User: A tryptophan sits amid the strands that form this site on CyaY, a protein from Sutterella. The binder is an antibody Fv.

Target: MDETKFLELADAELNRLQDAIESESDDAECTRSGNVLSIVTDDGPEVVVNIQTPMREIWLASLRGGYHFRLEGGVWKERRTGETLEARLRAAMKP

Starting Fv: VH: QVQLVQSGAEVKKPGASVKVSCKAFGYTFTSYRMHWVRQAPGQGLEWVGWIRLKSGKTNYAQKFQGRVTMTRDTSISTAYMELSRLRSDDTAVYYCARDDNVLLGLDIWGQGTMVTVSS VL: DIQMTQSPSSVSASVGDRVTIACRASESVSFLLNWYQQRPGKAPQLLIYALNNLASGVPSRFSGSGSGTDFTLTINSLQPEDFATYYCQQSFSRTWTFGGGTKLEIK

This is the structural model for those sequences.
């Protein structure tokens, strides 16, 4: 996947996730700075999502670990587990 | 315009307590966490802990647990760090620093407050 | 706590040189690794956040790389204003920790 297409799709995914979380939760604070999306809740763990252009990946880090996602069949998935970025993100946000 | 202004230098005897203030200007105080980081003369940076300014919840480095208390007064956009049972190795510059919500690290720092503990 | 070990503790280099500073974590911190610059007598300043993202106003001659436990700060074409001490810091765990610092002296 060329760099421009990757960035378009990755940026759209981070925007979609931010919009979904902000619409669903009053206590989640989402902040976007370039390639980084951060999600913080009053009592929950901090979750950071980072677009890694050289790798053509989206990376997620939380207290539960670090995860790498690639676009496969229109869905951002962790290669070994098949877990989606959205599923991991929502699991990471829980206390 | 965005800045953190700390209280002045303190000289204390061992066993005493010190309370350092940090006043925020130019941004929405409660939208961030406030960290405290200290630096002994000629030494590196040591993280003391943070306070979530909206809720007042705190998280301290293990080394300071039981001796440090972080508070805030949101009506005057001011954070506080109190360190009790002072000893000579608590002599340091104490910084407050703002944590951006993107986990950018500490993007705005106060000027530092020198605390000297001497007998 | 996660221990952060920096090397070297000090380095001397000339204007125009490429300098690298290493940071090692005692356990994985994923990509949640920041770098700070502290000039003599001043408060630290955020330089790089979340592994490789430049903080606002930071020149492009600075870059960060690595992952997991091994991280590097690189300064390409060293300038006189880069004379400072550099600290790595992890924000992965609930308790943040800094490296011991690397003092950069420009000849």

How should I read the results?

Advisor: Every structure and every change in binding described here is computed, not measured. Binder residues carry VH or VL and are numbered sequentially along each chain; the rest belong to the target.

User: VH Asp100, in CDR-H3, only grazes target Thr31. What does VH Asp100 to Leu do?

Advisor: Predicted affinity rises, and this becomes the running best. The leucine has no lasting contact, but VH Asn101 gains a hydrogen bond to Ser33, VH Val102 meets Glu46, and VH Leu104 meets Val36. The benefit may come from how the loop settles.

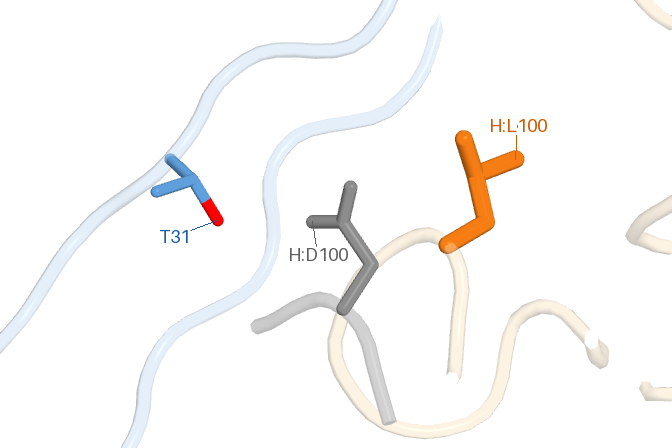
VH Asp100 to Leu near Thr31, with the old side chain gray, the new one orange and target residues blue. Only one of the repeated predictions is pictured each time, with dashes for its possible hydrogen bonds; only those that persist from model to model count as bonds in the text.

User: VH Val102 touches Val40 and Glu46, and its backbone hydrogen-bonds to Ser38. What about VH Val102 to Pro?

Advisor: It scores level with the running best and is not kept. Proline retains the backbone bond and the Val40 contact, suggesting that the loop tolerates its ring.

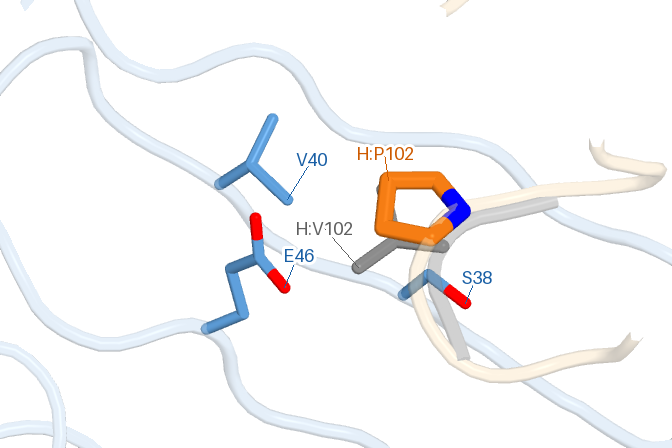
VH Val102 to Pro, with target Ser38, Val40 and Glu46.

User: Framework VL Tyr49 hydrogen-bonds to the Ser33 backbone, VL Asn52 in CDR-L2 bonds to Gln52, and VL Ser93 in CDR-L3 brushes Leu63. How do VL Tyr49 to Phe, VL Asn52 to Tyr and VL Ser93 to His fare together?

Advisor: Predicted affinity falls sharply, and no reliable bound arrangement emerges. Removing a hydroxyl and replacing a small amide could cost both hydrogen bonds, but no single edit can be blamed.

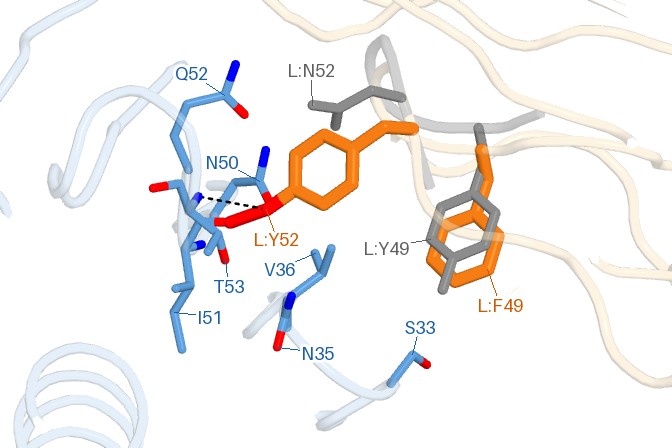
VL Asn52 to Tyr and VL Tyr49 to Phe, near target Ser33, Val36, Asn50 and Gln52.

User: VH Arg33 in CDR-H1 forms a salt bridge with Glu46, while VH Asn101 hydrogen-bonds to Thr31 and Ser33. What of VH Arg33 to Asn with VH Asn101 to Pro?

Advisor: This design is predicted to bind worse. VH Asn33 finds no steady partner, and the proline touches Thr31 without hydrogen bonding. The VH Arg52 bridge to Glu46 and some CDR-H3 packing also go. Lost polar contacts at either position may explain it.

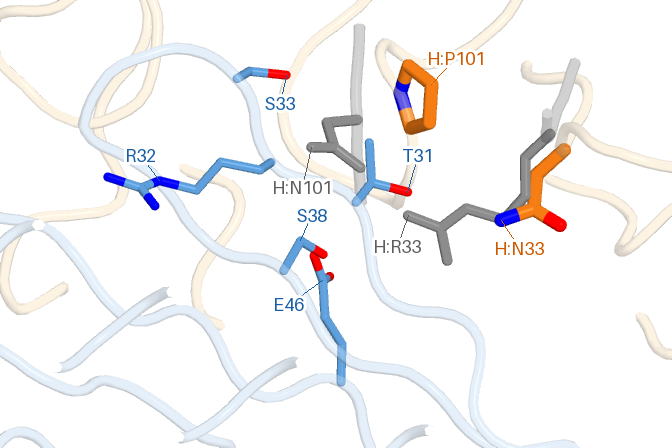
VH Asn101 to Pro and VH Arg33 to Asn, with target Thr31, Ser33 and Glu46.

User: VL Phe31 in CDR-L1 lies against Val48, Asn50, Trp59, Leu60 and Ala61. What follows from VL Phe31 to Pro?

Advisor: Predicted affinity is far lower, and the Fv cannot be placed with confidence. Proline probably cannot cover this largely hydrophobic patch as the aromatic ring does, and it may also distort the loop.

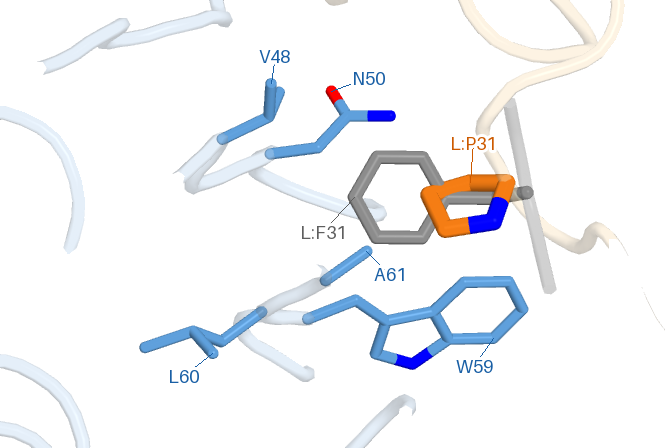
VL Phe31 to Pro, overlaid on the earlier pose beside target Val48, Trp59 and Ala61.

User: VH Asn101 bonds to Thr31 and Ser33, VL Leu51 in CDR-L2 rests on Trp59, and VL Ser93 skims Leu63. How about VH Asn101 to Ser, VL Leu51 to Ser and VL Ser93 to Ile?

Advisor: The design comes out behind in the prediction. VH Ser101 hydrogen-bonds to Ser38, VL Ser51 loses Trp59, and VL Ile93 still hardly reaches Leu63. A backbone bond from VL Ala50 to Asn50 disappears too. Uncovering the tryptophan is one plausible cost among several.

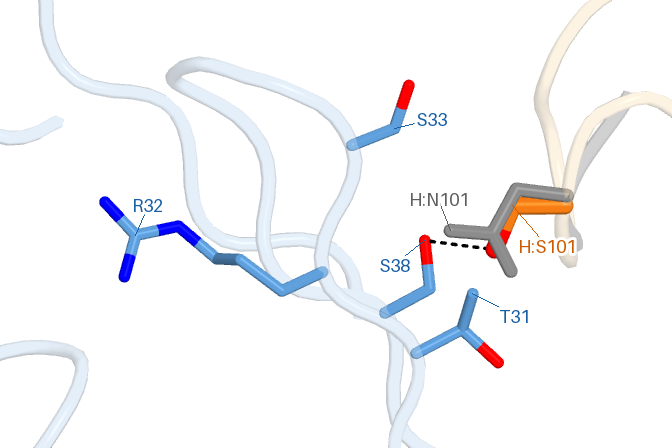
VH Asn101 to Ser, with target Thr31, Ser33 and Ser38.

User: VH Arg52 in CDR-H2 forms a salt bridge with Glu46. What does VH Arg52 to Gln do?

Advisor: Predicted affinity is about the same, so arginine stays. Glutamine makes no steady contact, which suggests that this bridge contributes little, perhaps because VH Arg33 already pairs with Glu46.

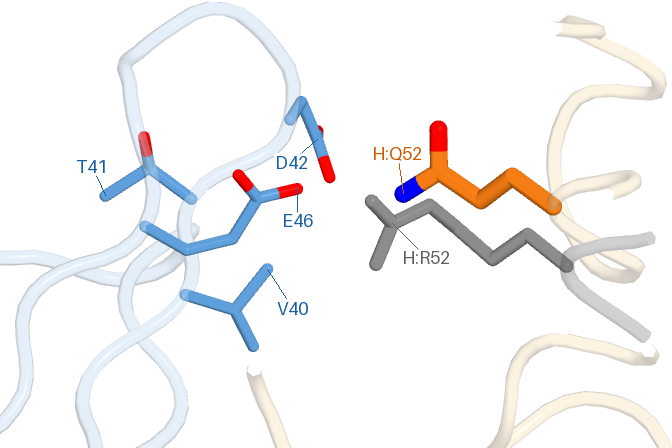
VH Arg52 to Gln, with target Val40, Thr41, Asp42 and Glu46.

User: VH Ser55 in CDR-H2 has no stable contact, and VL Ser30 in CDR-L1 just reaches Ala61 and Gly66. What about VH Ser55 to Asn with VL Ser30 to Glu?

Advisor: The pair scores above the running best, and both edits carry forward. VH Asn55 remains unengaged, while VL Glu30 lies against Ala61, Gly65 and Gly66. A longer side chain may cover these small residues better, though neither edit is tested alone.

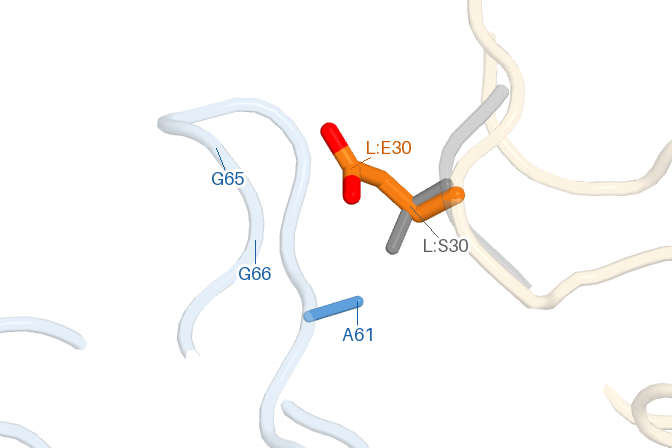
VL Ser30 to Glu, with target Ala61, Gly65 and Gly66.

User: VL Phe31 covers the patch around Trp59, and VL Leu51 touches that tryptophan too. What happens with VL Phe31 to Asp and VL Leu51 to Tyr?

Advisor: The design is predicted to bind far worse and yields no dependable complex. Burying a carboxylate on a hydrophobic patch is likely costly, and the tyrosine might add crowding.

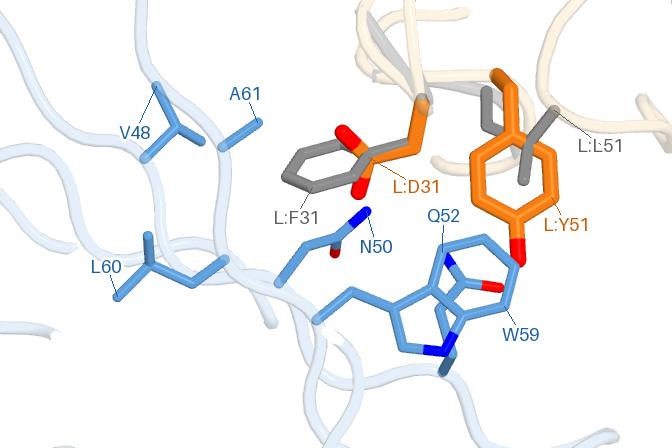
VL Phe31 to Asp and VL Leu51 to Tyr, overlaid on the earlier pose near target Val48, Trp59 and Ala61.

User: VH Arg33 pairs with Glu46, VH Asp99 in CDR-H3 has no steady contact, and VH Val102 touches Val40 and Glu46. What of VH Arg33 to Tyr, VH Asp99 to Thr and VH Val102 to Pro?

Advisor: Predicted affinity is much higher, making this the running best. The tyrosine lies on Val40 and Glu46 and hydrogen-bonds to the latter, the proline touches Glu46, and the threonine has no lasting partner. VH Arg52 now bonds to the Thr41 backbone and pairs with Asp42. VH Leu100 reaches Thr31, while VH Asn101 leaves Thr31 and Ser33, and VL Glu30 leaves Ala61.

A ring with a hydroxyl plausibly suits a valine beside a glutamate. Proline alone is neutral in the earlier design, but the credit here belongs to the combination.

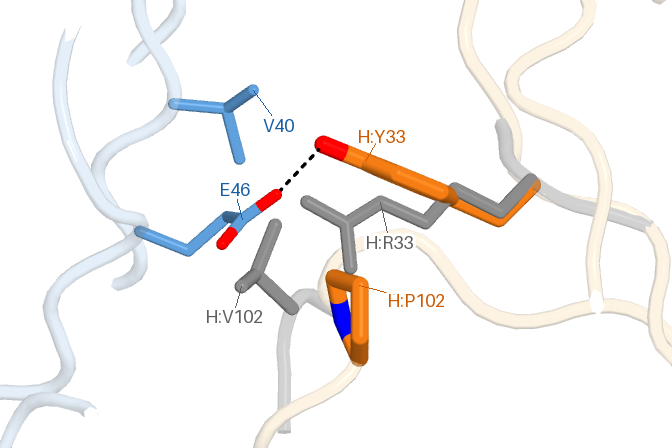
VH Val102 to Pro and VH Arg33 to Tyr at target Val40 and Glu46, with the old binder overlaid on the new pose.

User: VL Glu30 now touches only Gly66. What does VL Glu30 to Arg do?

Advisor: Predicted affinity hardly moves, and glutamate stays. Arginine touches the same glycine, so charge seems unimportant here.

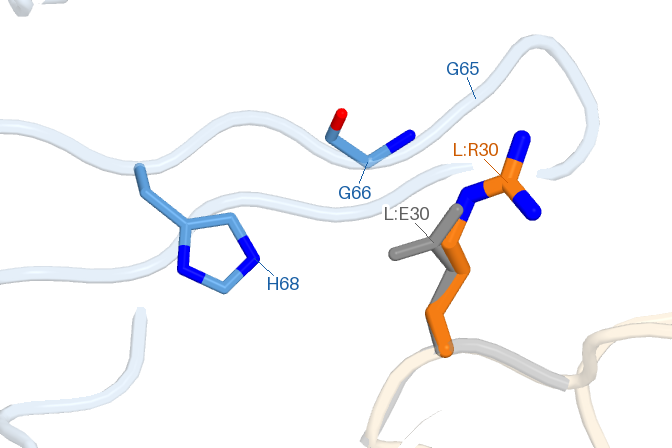
VL Glu30 to Arg, with target Gly65, Gly66 and His68.

User: And VL Glu30 to Tyr, from that same contact with Gly66?

Advisor: It roughly ties with the running best and is not adopted. Tyrosine covers both Gly65 and Gly66, but apparently several longer side chains serve equally well.

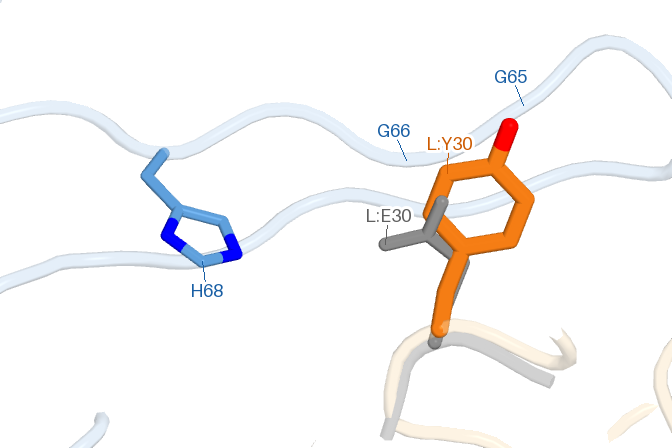
VL Glu30 to Tyr, with target Gly65, Gly66 and His68.

User: VH Asn101 now hydrogen-bonds to Ser38 and the Val47 backbone, and nestles against Val40 and Glu46. What about VH Asn101 to Gln?

Advisor: This scores far below the running best. Glutamine rests on Thr31 and Ser38 without either bond. VH Tyr33 loses its Val40 contact and Glu46 bond, and VH Arg52 lets go of Thr41, although VL Leu32 gains Val48. The extra methylene probably keeps the amide from fitting, unsettling its neighbours.

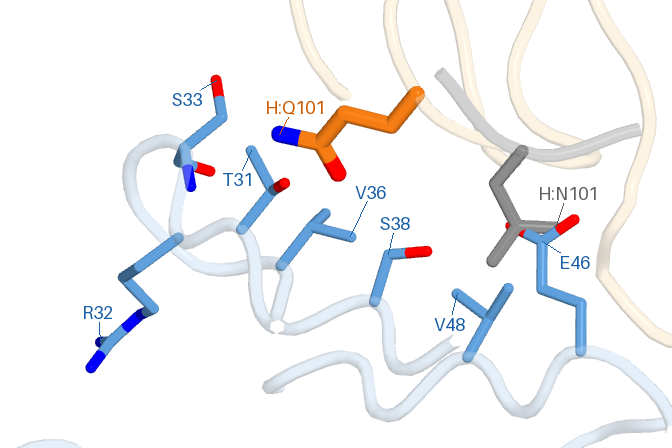
VH Asn101 to Gln, with target Thr31, Ser38, Glu46 and Val48.

User: VH Lys57 in CDR-H2 hydrogen-bonds to the Asp42 backbone. How does VH Lys57 to Asn fare?

Advisor: It is predicted to bind about equally well, and lysine remains. Asparagine makes no steady contact, so that bond appears dispensable.

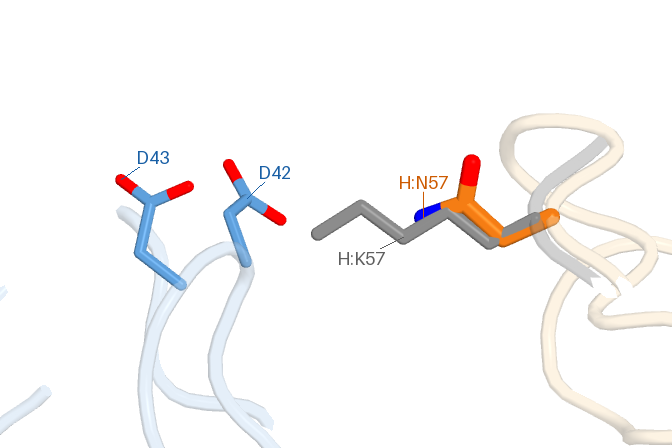
VH Lys57 to Asn, with target Asp42 and Asp43.

User: VH Ser31 in CDR-H1 grazes Glu29, and VH Leu104 in CDR-H3 sits on Val36 and Val48. What of VH Ser31 to Ala with VH Leu104 to Ser?

Advisor: Predicted affinity falls steeply, leaving no trustworthy placement of the Fv. A small polar serine probably leaves the two valines uncovered, though the alanine's share is unknown.

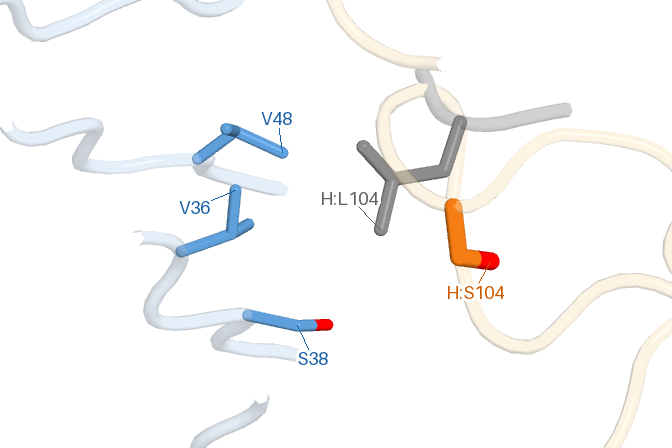
VH Leu104 to Ser, overlaid on the earlier pose with target Val36, Ser38 and Val48.

User: VH Lys57 bonds to the Asp42 backbone, and VH Pro102 touches Glu46. What about VH Lys57 to Glu with VH Pro102 to Ile?

Advisor: The design comes out about even in the prediction, so the running best stands. Glutamate has no lasting contact, while isoleucine still touches Glu46. VH Arg52 trades its Asp42 salt bridge for a backbone bond, VH Leu103 gains Leu63, and VH Tyr33 loses Val40. These shifts may offset one another.

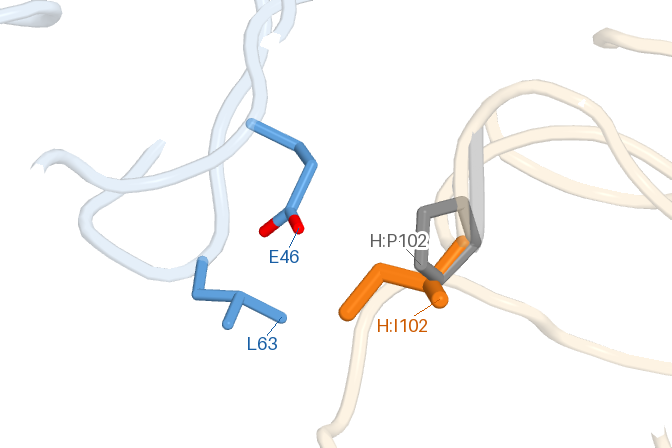
VH Pro102 to Ile, with target Glu46 and Leu63.

User: Which design is best overall?

Advisor: It combines VH Arg33 to Tyr, VH Ser55 to Asn, VH Asp99 to Thr, VH Asp100 to Leu, VH Val102 to Pro and VL Ser30 to Glu. Its predicted affinity is far higher than the starting Fv's, and its interface is modelled with confidence.

Sequence: VH: QVQLVQSGAEVKKPGASVKVSCKAFGYTFTSYYMHWVRQAPGQGLEWVGWIRLKNGKTNYAQKFQGRVTMTRDTSISTAYMELSRLRSDDTAVYYCARTLNPLLGLDIWGQGTMVTVSS VL: DIQMTQSPSSVSASVGDRVTIACRASESVEFLLNWYQQRPGKAPQLLIYALNNLASGVPSRFSGSGSGTDFTLTINSLQPEDFATYYCQQSFSRTWTFGGGTKLEIK

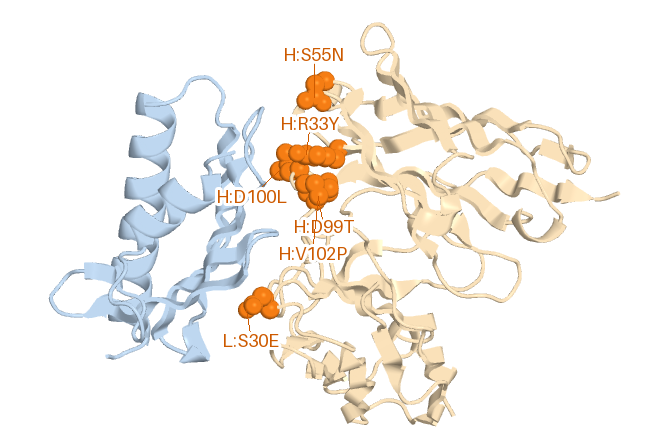
The whole final complex, with the target pale blue, the binder pale orange and side chains that differ from the start as orange spheres.

User: What does this target want from a binder?

Advisor: The predictions favor hydrophobic cover across its strands: an aromatic ring at VL Phe31 on the Trp59 patch, VL Leu51 beside it, and VH Leu103 and VH Leu104 around Val48. They also favor the short amide of VH Asn101, bonding to Ser38 and the Val47 backbone. Single edits support VL Phe31 and VH Asn101 directly, whereas the case for these leucines rests on contacts or combined edits.

Leucine is preferred to aspartate at VH position 100. VH Tyr33 over Val40 and Glu46 is favored in company with VH Thr99 and VH Pro102. There is more latitude at VL position 30 and VH positions 57 and 102.

The predictions argue against proline or charge in place of VL Phe31, and against lengthening VH Asn101. Less certainly, they discourage serine in place of VL Leu51 or VH Leu104, and giving up the hydrogen-bonding groups of VL Tyr49 and VL Asn52.